The target is a two-component system response regulator from Maribacter.

Target sequence: MRTNKALNTIVVEDSETQRAIISKLADDNPNLNLLGVYKNGILALNGIRKSKVDLVLLDIEMPIVSGFDLLESLEKPPQIILISTKADYAFKAFDYDIIDYLQKPLDKARFTLAIDRAVSKQQDLIGIKEQKDFVYVTVNLQKKKVFLNTIKWIEALGDYIKLVTSEGNFLVLSTMKAFLNRMPENKFVRIHKSFIVNVSKVDNWSSSKVEIDGTKLPMSRLRKDELEKILIVN

Starting nanobody, numbered sequentially along the chain: QVQLQESGGGLVQAGGSLRLSCAASAAIFSIDVMGWYRQAPGKERAAAAAAFGGGNTVAADSVKGRFTISRDNAKNTVYLQMNSLKPEDTAVYYCAAAVFALGSRRYWGQGTQVTVSS

A model of the two together, with the target as the first chain:
Amino acid sequence: MRTNKALNTIVVEDSETQRAIISKLADDNPNLNLLGVYKNGILALNGIRKSKVDLVLLDIEMPIVSGFDLLESLEKPPQIILISTKADYAFKAFDYDIIDYLQKPLDKARFTLAIDRAVSKQQDLIGIKEQKDFVYVTVNLQKKKVFLNTIKWIEALGDYIKLVTSEGNFLVLSTMKAFLNRMPENKFVRIHKSFIVNVSKVDNWSSSKVEIDGTKLPMSRLRKDELEKILIVN
Amino acid sequence: QVQLQESGGGLVQAGGSLRLSCAASAAIFSIDVMGWYRQAPGKERAAAAAAFGGGNTVAADSVKGRFTISRDNAKNTVYLQMNSLKPEDTAVYYCAAAVFALGSRRYWGQGTQVTVSS
């Protein structure tokens, strides 16, 4: 299994000396890809908007402008590690999206452990974000937002498809093929001419059936390989 | 959604010790920081201690050296060992947790009373 663990990282620190120290630690860490070093939160926010940033190393003792409020408005906010001489600032983690805290003077071993955790967390965050994906469908002439992670399976019903979800069943005017094309890759698999399943909801499967929440759905022989490929590989 | 269950509060004489624990229900998200706040009579709720998933801990100045926070990530449980208790430590102690993936959402327990008699 190949993992892409290097985190696109920026440093925010108003002290020139401290920026150099933190940048050196970041450059020396093989799990980080240092994209930029900024002296204030305004410049950092502009940098985040220009590129995909996974991690912010933030010296909290500096900013008057609350970059945290702006970062929380982003659809995919970066992870934040606070760096400070004052331990009390660590309590900001209860008010903001902060995953770790490092006290100055920085220790390379502690820095490395914090980065290793951020790498592991990044994979979890990718999975969490995918669970919040949604699609708009038309149900009884009204648009309805349906979160993909609530969908258990999709069943063909003539000119309609039935979305079987944890929040109810919805009849949508669509074909199975057209609807599947709207789904993210490898999240939904057509197991039968009449059934598409959400791979993350599959409890058990055999050569001819897939079980979700106690319901057994038929699986055609030709489609078994597609499901197993996704369940085994990813 | 994170649900927090505190235990371990009670009445203790000055100089004594108590150990609070707080278990978080298993959410589908890792919990980034867990900690304790306290609210003394007539005062605002104030931070006491926090523990990050990576092992770093912090304690407020008012309890440094007397309170030790620890965390068991496998159990999603945080502990507060309170030693050398003083009447001024009398408060309702609230467990708190924050999860990065849910924005700046802070989750609270129901609180457990700690009373330190002189």

All structures and outcomes here are computed predictions, and none has been confirmed by experiment.

## Round 1: I28S and A98I

I28S with A98I: keep or toss, for predicted binding? Toss; it worsens sharply.

In the starting design, Ala98 of the binder's CDR3 rests against target Phe94, while Ile28 in CDR1 has no consistent partner. The variant cannot be placed reliably on the target. Isoleucine may crowd Phe94 where a methyl group fits, although I28S could also be responsible, perhaps by unsettling its loop.

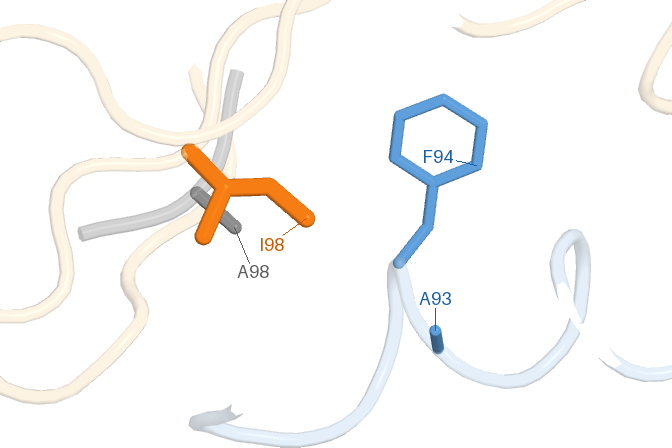
A98I beside target Ala93 and Phe94, with the old side chain gray, the new one orange and target residues blue. Throughout, dashed lines are the polar contacts of just the one model drawn; a bond that most other predictions lack is treated as absent in the text.

## Round 2: G35F and F52H

Is it true that G35F with F52H would leave predicted binding unaffected? No, it would drop steeply.

Binder Gly35 in CDR1 grazes target Phe94, and binder Phe52 in CDR2 lies against target Ala90, Ala93, Asp100 and Tyr101. No dependable arrangement emerges for the variant. A ring in place of glycine may lack room, and histidine is more polar than the phenylalanine it replaces. Either could do the damage.

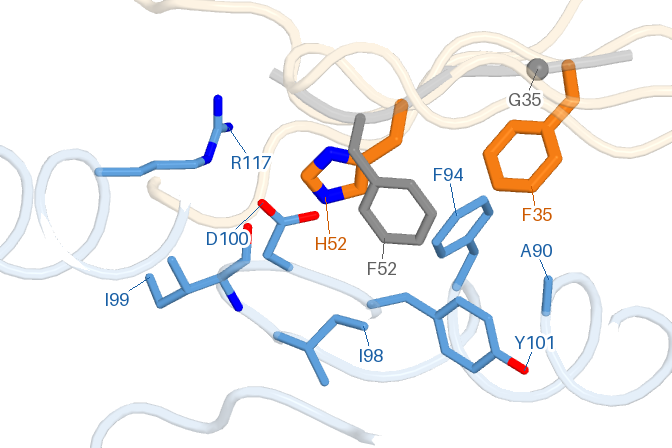
F52H and G35F among target residues including Ala90, Phe94, Asp100 and Tyr101.

## Round 3: F52W

Is predicted binding better after F52W alone, or not? It is not; it is worse.

Tryptophan keeps binder position 52 aromatic, yet the placement of the nanobody becomes uncertain. A reasonable inference is that the site formed by target Ala90, Ala93, Asp100 and Tyr101 suits the particular shape of phenylalanine, so aromatic rings are not interchangeable here.

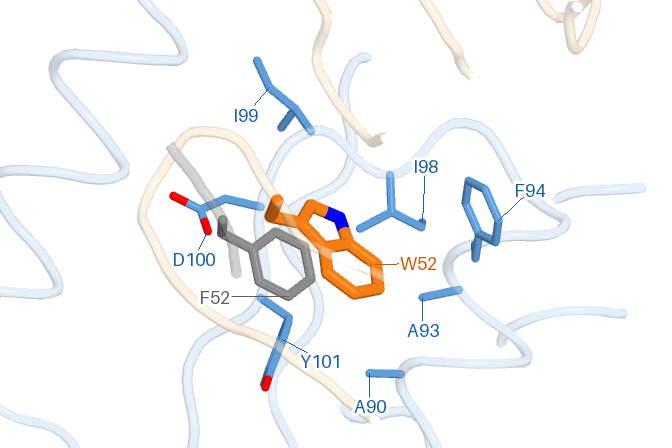
F52W with nearby target residues, including Ala90, Ala93, Asp100 and Tyr101.

## Round 4: G35E and V58S

Is the variant with G35E and V58S a predicted improvement over the incumbent? No, it is a large step backward.

Binder Val58 in CDR2 covers a nonpolar helical patch of target Ala87, Ala90 and Phe91. Serine would offer that patch less hydrophobic surface, while glutamate at binder position 35 could bury a charge beside target Phe94. The modelled complex is too uncertain to check either idea.

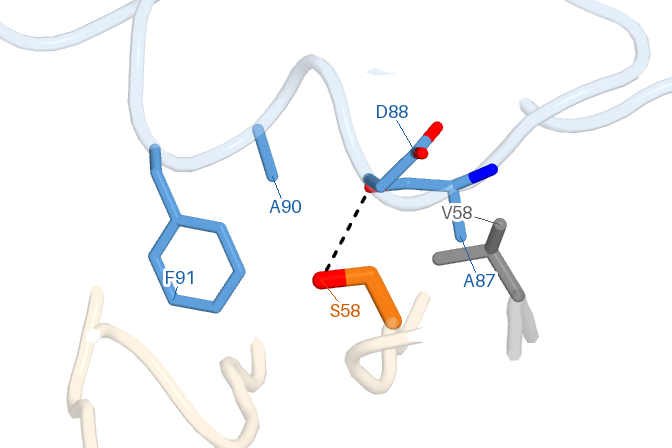
V58S next to target Ala87, Asp88, Ala90 and Phe91.

## Round 5: A96N and A98T

A96N with A98T: keep or toss? Toss; predicted binding worsens.

Both CDR3 alanines sit against target Phe94. Afterward, binder Asn96 only brushes that ring, and binder Thr98 just reaches target Asp97. New contacts appear, including a hydrogen bond from binder Tyr37 to target Asp95, but binder Asp32 loses its salt bridge to target Arg117, and some packing on target Phe91 and Ala93 disappears. Small nonpolar side chains seem to suit the space around Phe94 better.

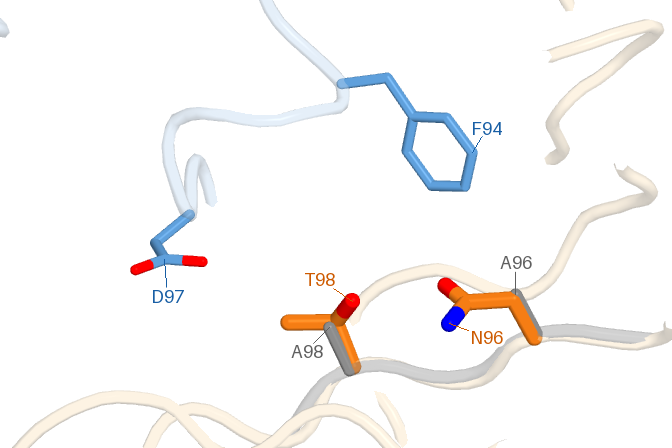
A98T and A96N near target Phe94 and Asp97, with the old binder overlaid on the new pose.

## Round 6: A59L and S104Y

Would A59L with S104Y leave predicted binding unaffected? Yes, essentially unaffected.

In CDR3, tyrosine gives up serine's hydrogen bond to target Glu72 but keeps the backbone bond to target Asp97. It also hydrogen-bonds to the backbone of target Phe94 and leans on target Asp95 and Tyr96, so gains and losses may cancel. Binder Leu59 in CDR2 stays peripheral, skimming target Phe91. Neither mutation is retained.

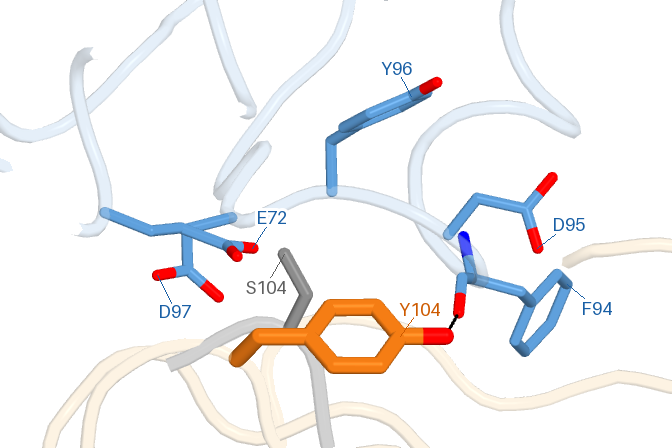
S104Y with target Glu72, Phe94, Asp95, Tyr96 and Asp97.

## Round 7: A97G and R106S

Is binding expected to be better after A97G and R106S, or not? Not better; about the same, so the incumbent stays.

Binder Arg106 in CDR3 lies against target Phe94, hydrogen-bonds to its backbone and forms a salt bridge with target Asp95. Serine preserves only the packing. Binder position 97 hardly meets Phe94 as either alanine or glycine. Although CDR1 also loses contacts with target Ile99 and Lys121, little changes overall, suggesting that the arginine's polar interactions are dispensable in this setting.

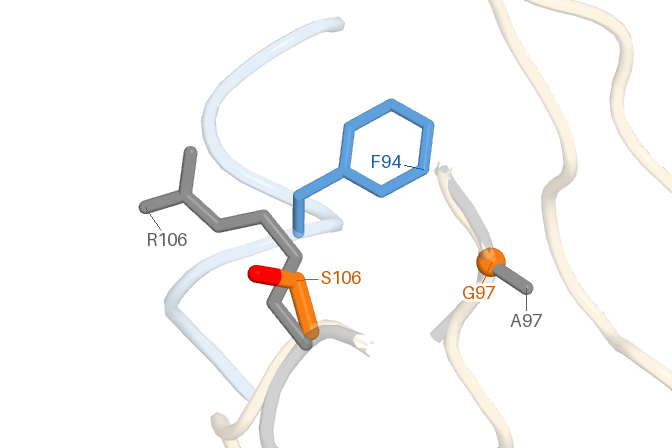
R106S and A97G near target Phe94, with the old binder overlaid on the new pose.

## Round 8: A59M

Does A59M improve on the incumbent's predicted binding? No, it is on par, and is not adopted.

Binder Ala59 has only glancing contact with target Asp88 and Phe91, and methionine merely grazes the latter. Together with the earlier leucine, this suggests an edge position where added hydrophobic bulk finds little to cover.

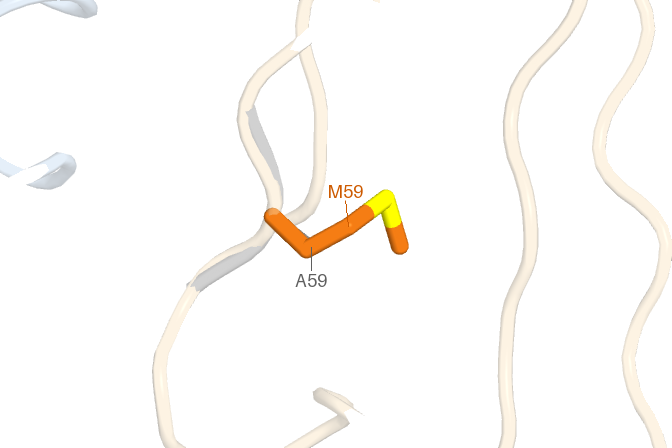
A59M with the old binder overlaid on the new pose and no target residue close enough to draw.

## Round 9: I28N and R106W

I28N with R106W: keep or toss? Toss; computed binding is far worse.

The variant has no trustworthy bound arrangement. Losing the salt bridge from binder Arg106 to target Asp95 is probably not the whole reason, since round 7 tolerates that loss. Tryptophan may be too bulky beside target Phe94. Alternatively, binder Ile28 may support CDR1: both variants that make it polar fare badly, though neither tests it alone.

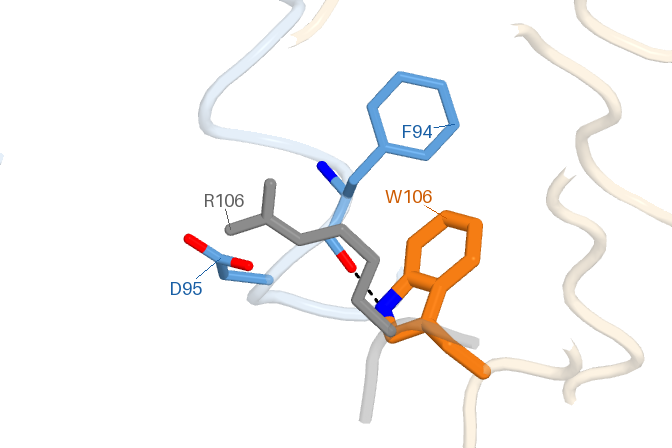
R106W beside target Phe94 and Asp95.

## Round 10: N56S

Is it true that N56S would leave predicted binding unaffected? No, it would rise, and this variant replaces the starting design as the incumbent.

Binder Asn56 in CDR2 hydrogen-bonds to target Arg110 and the backbone of target Tyr101. Serine maintains those bonds and also nestles against Tyr101. Elsewhere, binder Phe29 gains contact with target Leu125. The shorter side chain plausibly allows a snugger fit while doing the same polar job.

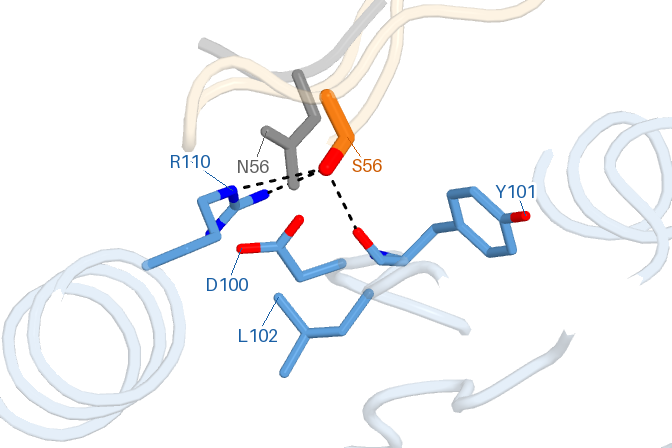
N56S with target Asp100, Tyr101, Leu102 and Arg110.

## Round 11: V58T and A101K

Is modelled binding better after V58T and A101K, or not? It is much worse.

Threonine resembles valine in shape but would present a hydroxyl to target Ala87, Ala90 and Phe91. In CDR3, lysine replaces an alanine that lightly touches target Leu125. The new contacts cannot be read reliably. As in round 4, a polar residue at binder position 58 accompanies a large loss, but the partner mutation could again be responsible.

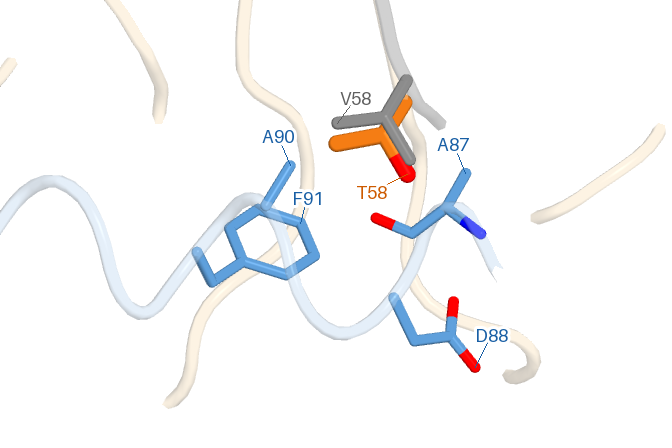
V58T next to target Ala87, Asp88, Ala90 and Phe91.

## Round 12: S30K and F100E

Is the variant with S30K and F100E a predicted improvement over the incumbent? Yes, an improvement, and both mutations carry forward alongside N56S.

Binder Phe100 in CDR3 contacts target Gln79, Asp97, Ile99, Lys121 and Leu125. Glutamate exchanges that packing for a salt bridge with target Lys145, despite approaching the like-charged target Asp97. In CDR1, position 30 trades a backbone hydrogen bond to target Lys121 for a hydrogen bond to target Ser120. Binder Arg105 also gains a bond to the backbone of target Ala93. The new polar contacts may outweigh the lost packing, but neither mutation can be credited alone.

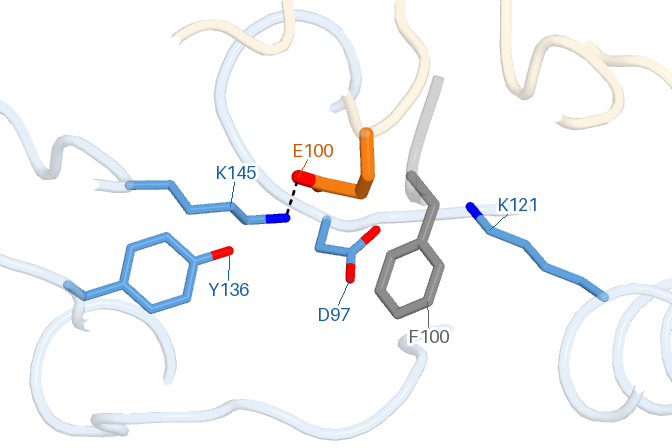
F100E with target Asp97, Lys121, Tyr136 and Lys145, the old binder overlaid on the new pose.

## Round 13: K30S and G54S

K30S with G54S: keep or toss? Keep; predicted binding improves, making this the incumbent.

Binder Gly54 in CDR2 offers a backbone hydrogen bond to target Arg110. Serine retains it, bonds to target Asp100 through both backbone and side chain, and touches target Ala114. Binder Gly55 gains a backbone bond to Arg110 as binder Ser56 loses its own link there.

Binder position 30 returns to serine, releasing target Ser120, while the backbone of neighboring Ile31 bonds to target Arg117. The richer CDR2 network is a plausible explanation, though the reversion may contribute too.

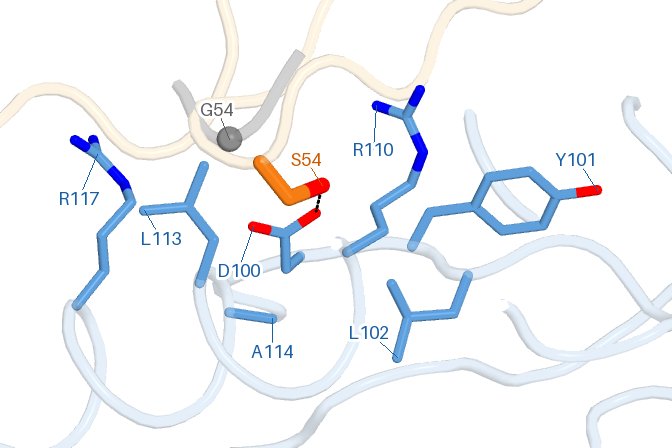
G54S among target residues including Asp100, Arg110 and Ala114.

## Round 14: V33S

Would V33S leave expected binding unaffected? No, it would fall a long way, so valine stays.

Binder Val33 in CDR1 spans target Ala93 and Phe94, whereas serine reaches only Phe94. Binder Ala50, Ser54 and Val58 also lose their respective contacts with target Phe91, Ala114 and Tyr101, and gains elsewhere do not compensate. This valine appears to fill a hydrophobic space that helps seat CDR2 as well.

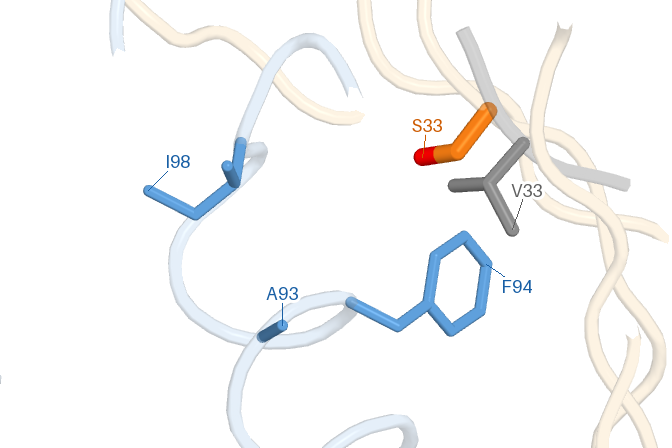
V33S beside target Ala93, Phe94 and Ile98.

## Round 15: F29N

Is predicted binding better after F29N, or not? No, it is worse, and the mutation is dropped.

Binder Phe29 in CDR1 lies along a target helix at Asp124, Leu125 and Ile128. Asparagine leaves that patch and scarcely reaches target Arg117. Binder Asp32 gains a salt bridge to Arg117 and some like-charge pairings ease, but these apparently cannot replace the ring's hydrophobic contact.

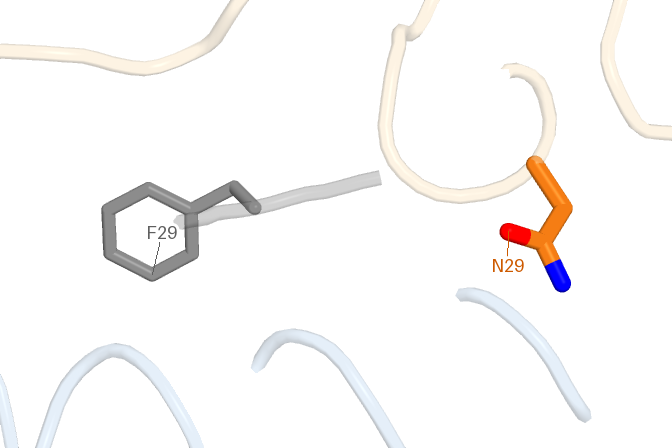
F29N with the old binder overlaid on the new pose and no target residue close enough to draw.

## What this target wants

The best design comes from round 13 and is predicted to bind far better than the start, with a confidently modelled interface. Its net mutations are G54S, N56S and F100E.

Final sequence: QVQLQESGGGLVQAGGSLRLSCAASAAIFSIDVMGWYRQAPGKERAAAAAAFGSGSTVAADSVKGRFTISRDNAKNTVYLQMNSLKPEDTAVYYCAAAVEALGSRRYWGQGTQVTVSS

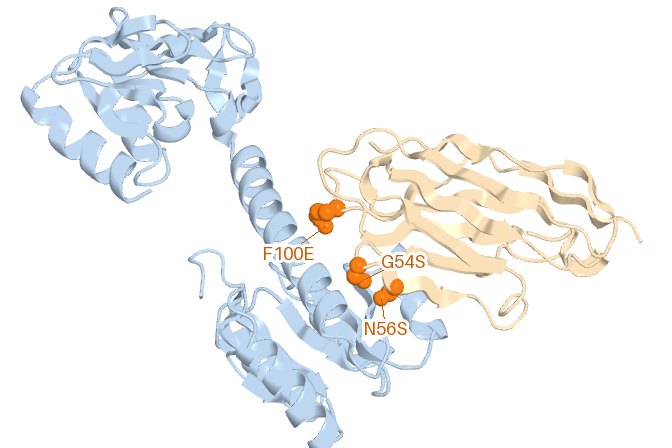
The whole final complex, with the target pale blue, the binder pale orange and side chains that differ from the start as orange spheres.

The predictions favor a closely fitted nonpolar surface over the target helix from Ala87 to Phe94. The binder supplies valine at 33, phenylalanine at 52 and, on evidence from paired mutations, valine at 58 and small residues at 35, 96 and 98. Its Tyr37, Ala47 and Ala50 also line this surface but are untested. Binder Phe29 provides a separate hydrophobic anchor on target Leu125 and Ile128.

Beside that core, the predictions favor small hydrogen-bonding side chains at binder positions 54 and 56, facing target Asp100, Tyr101 and Arg110. Glutamate is accommodated at binder position 100, although it finally rests against target Lys121 and Leu125 without the Lys145 salt bridge. Binder positions 59, 104 and 106 accept some substitutions with no evident gain.

The changes to avoid, by these predictions, are polar replacements for binder Phe29 or Val33 and a larger ring at 52. Less certainly, they also argue against polar residues at binder positions 28 and 58, and against extra bulk or charge crowded around target Phe94.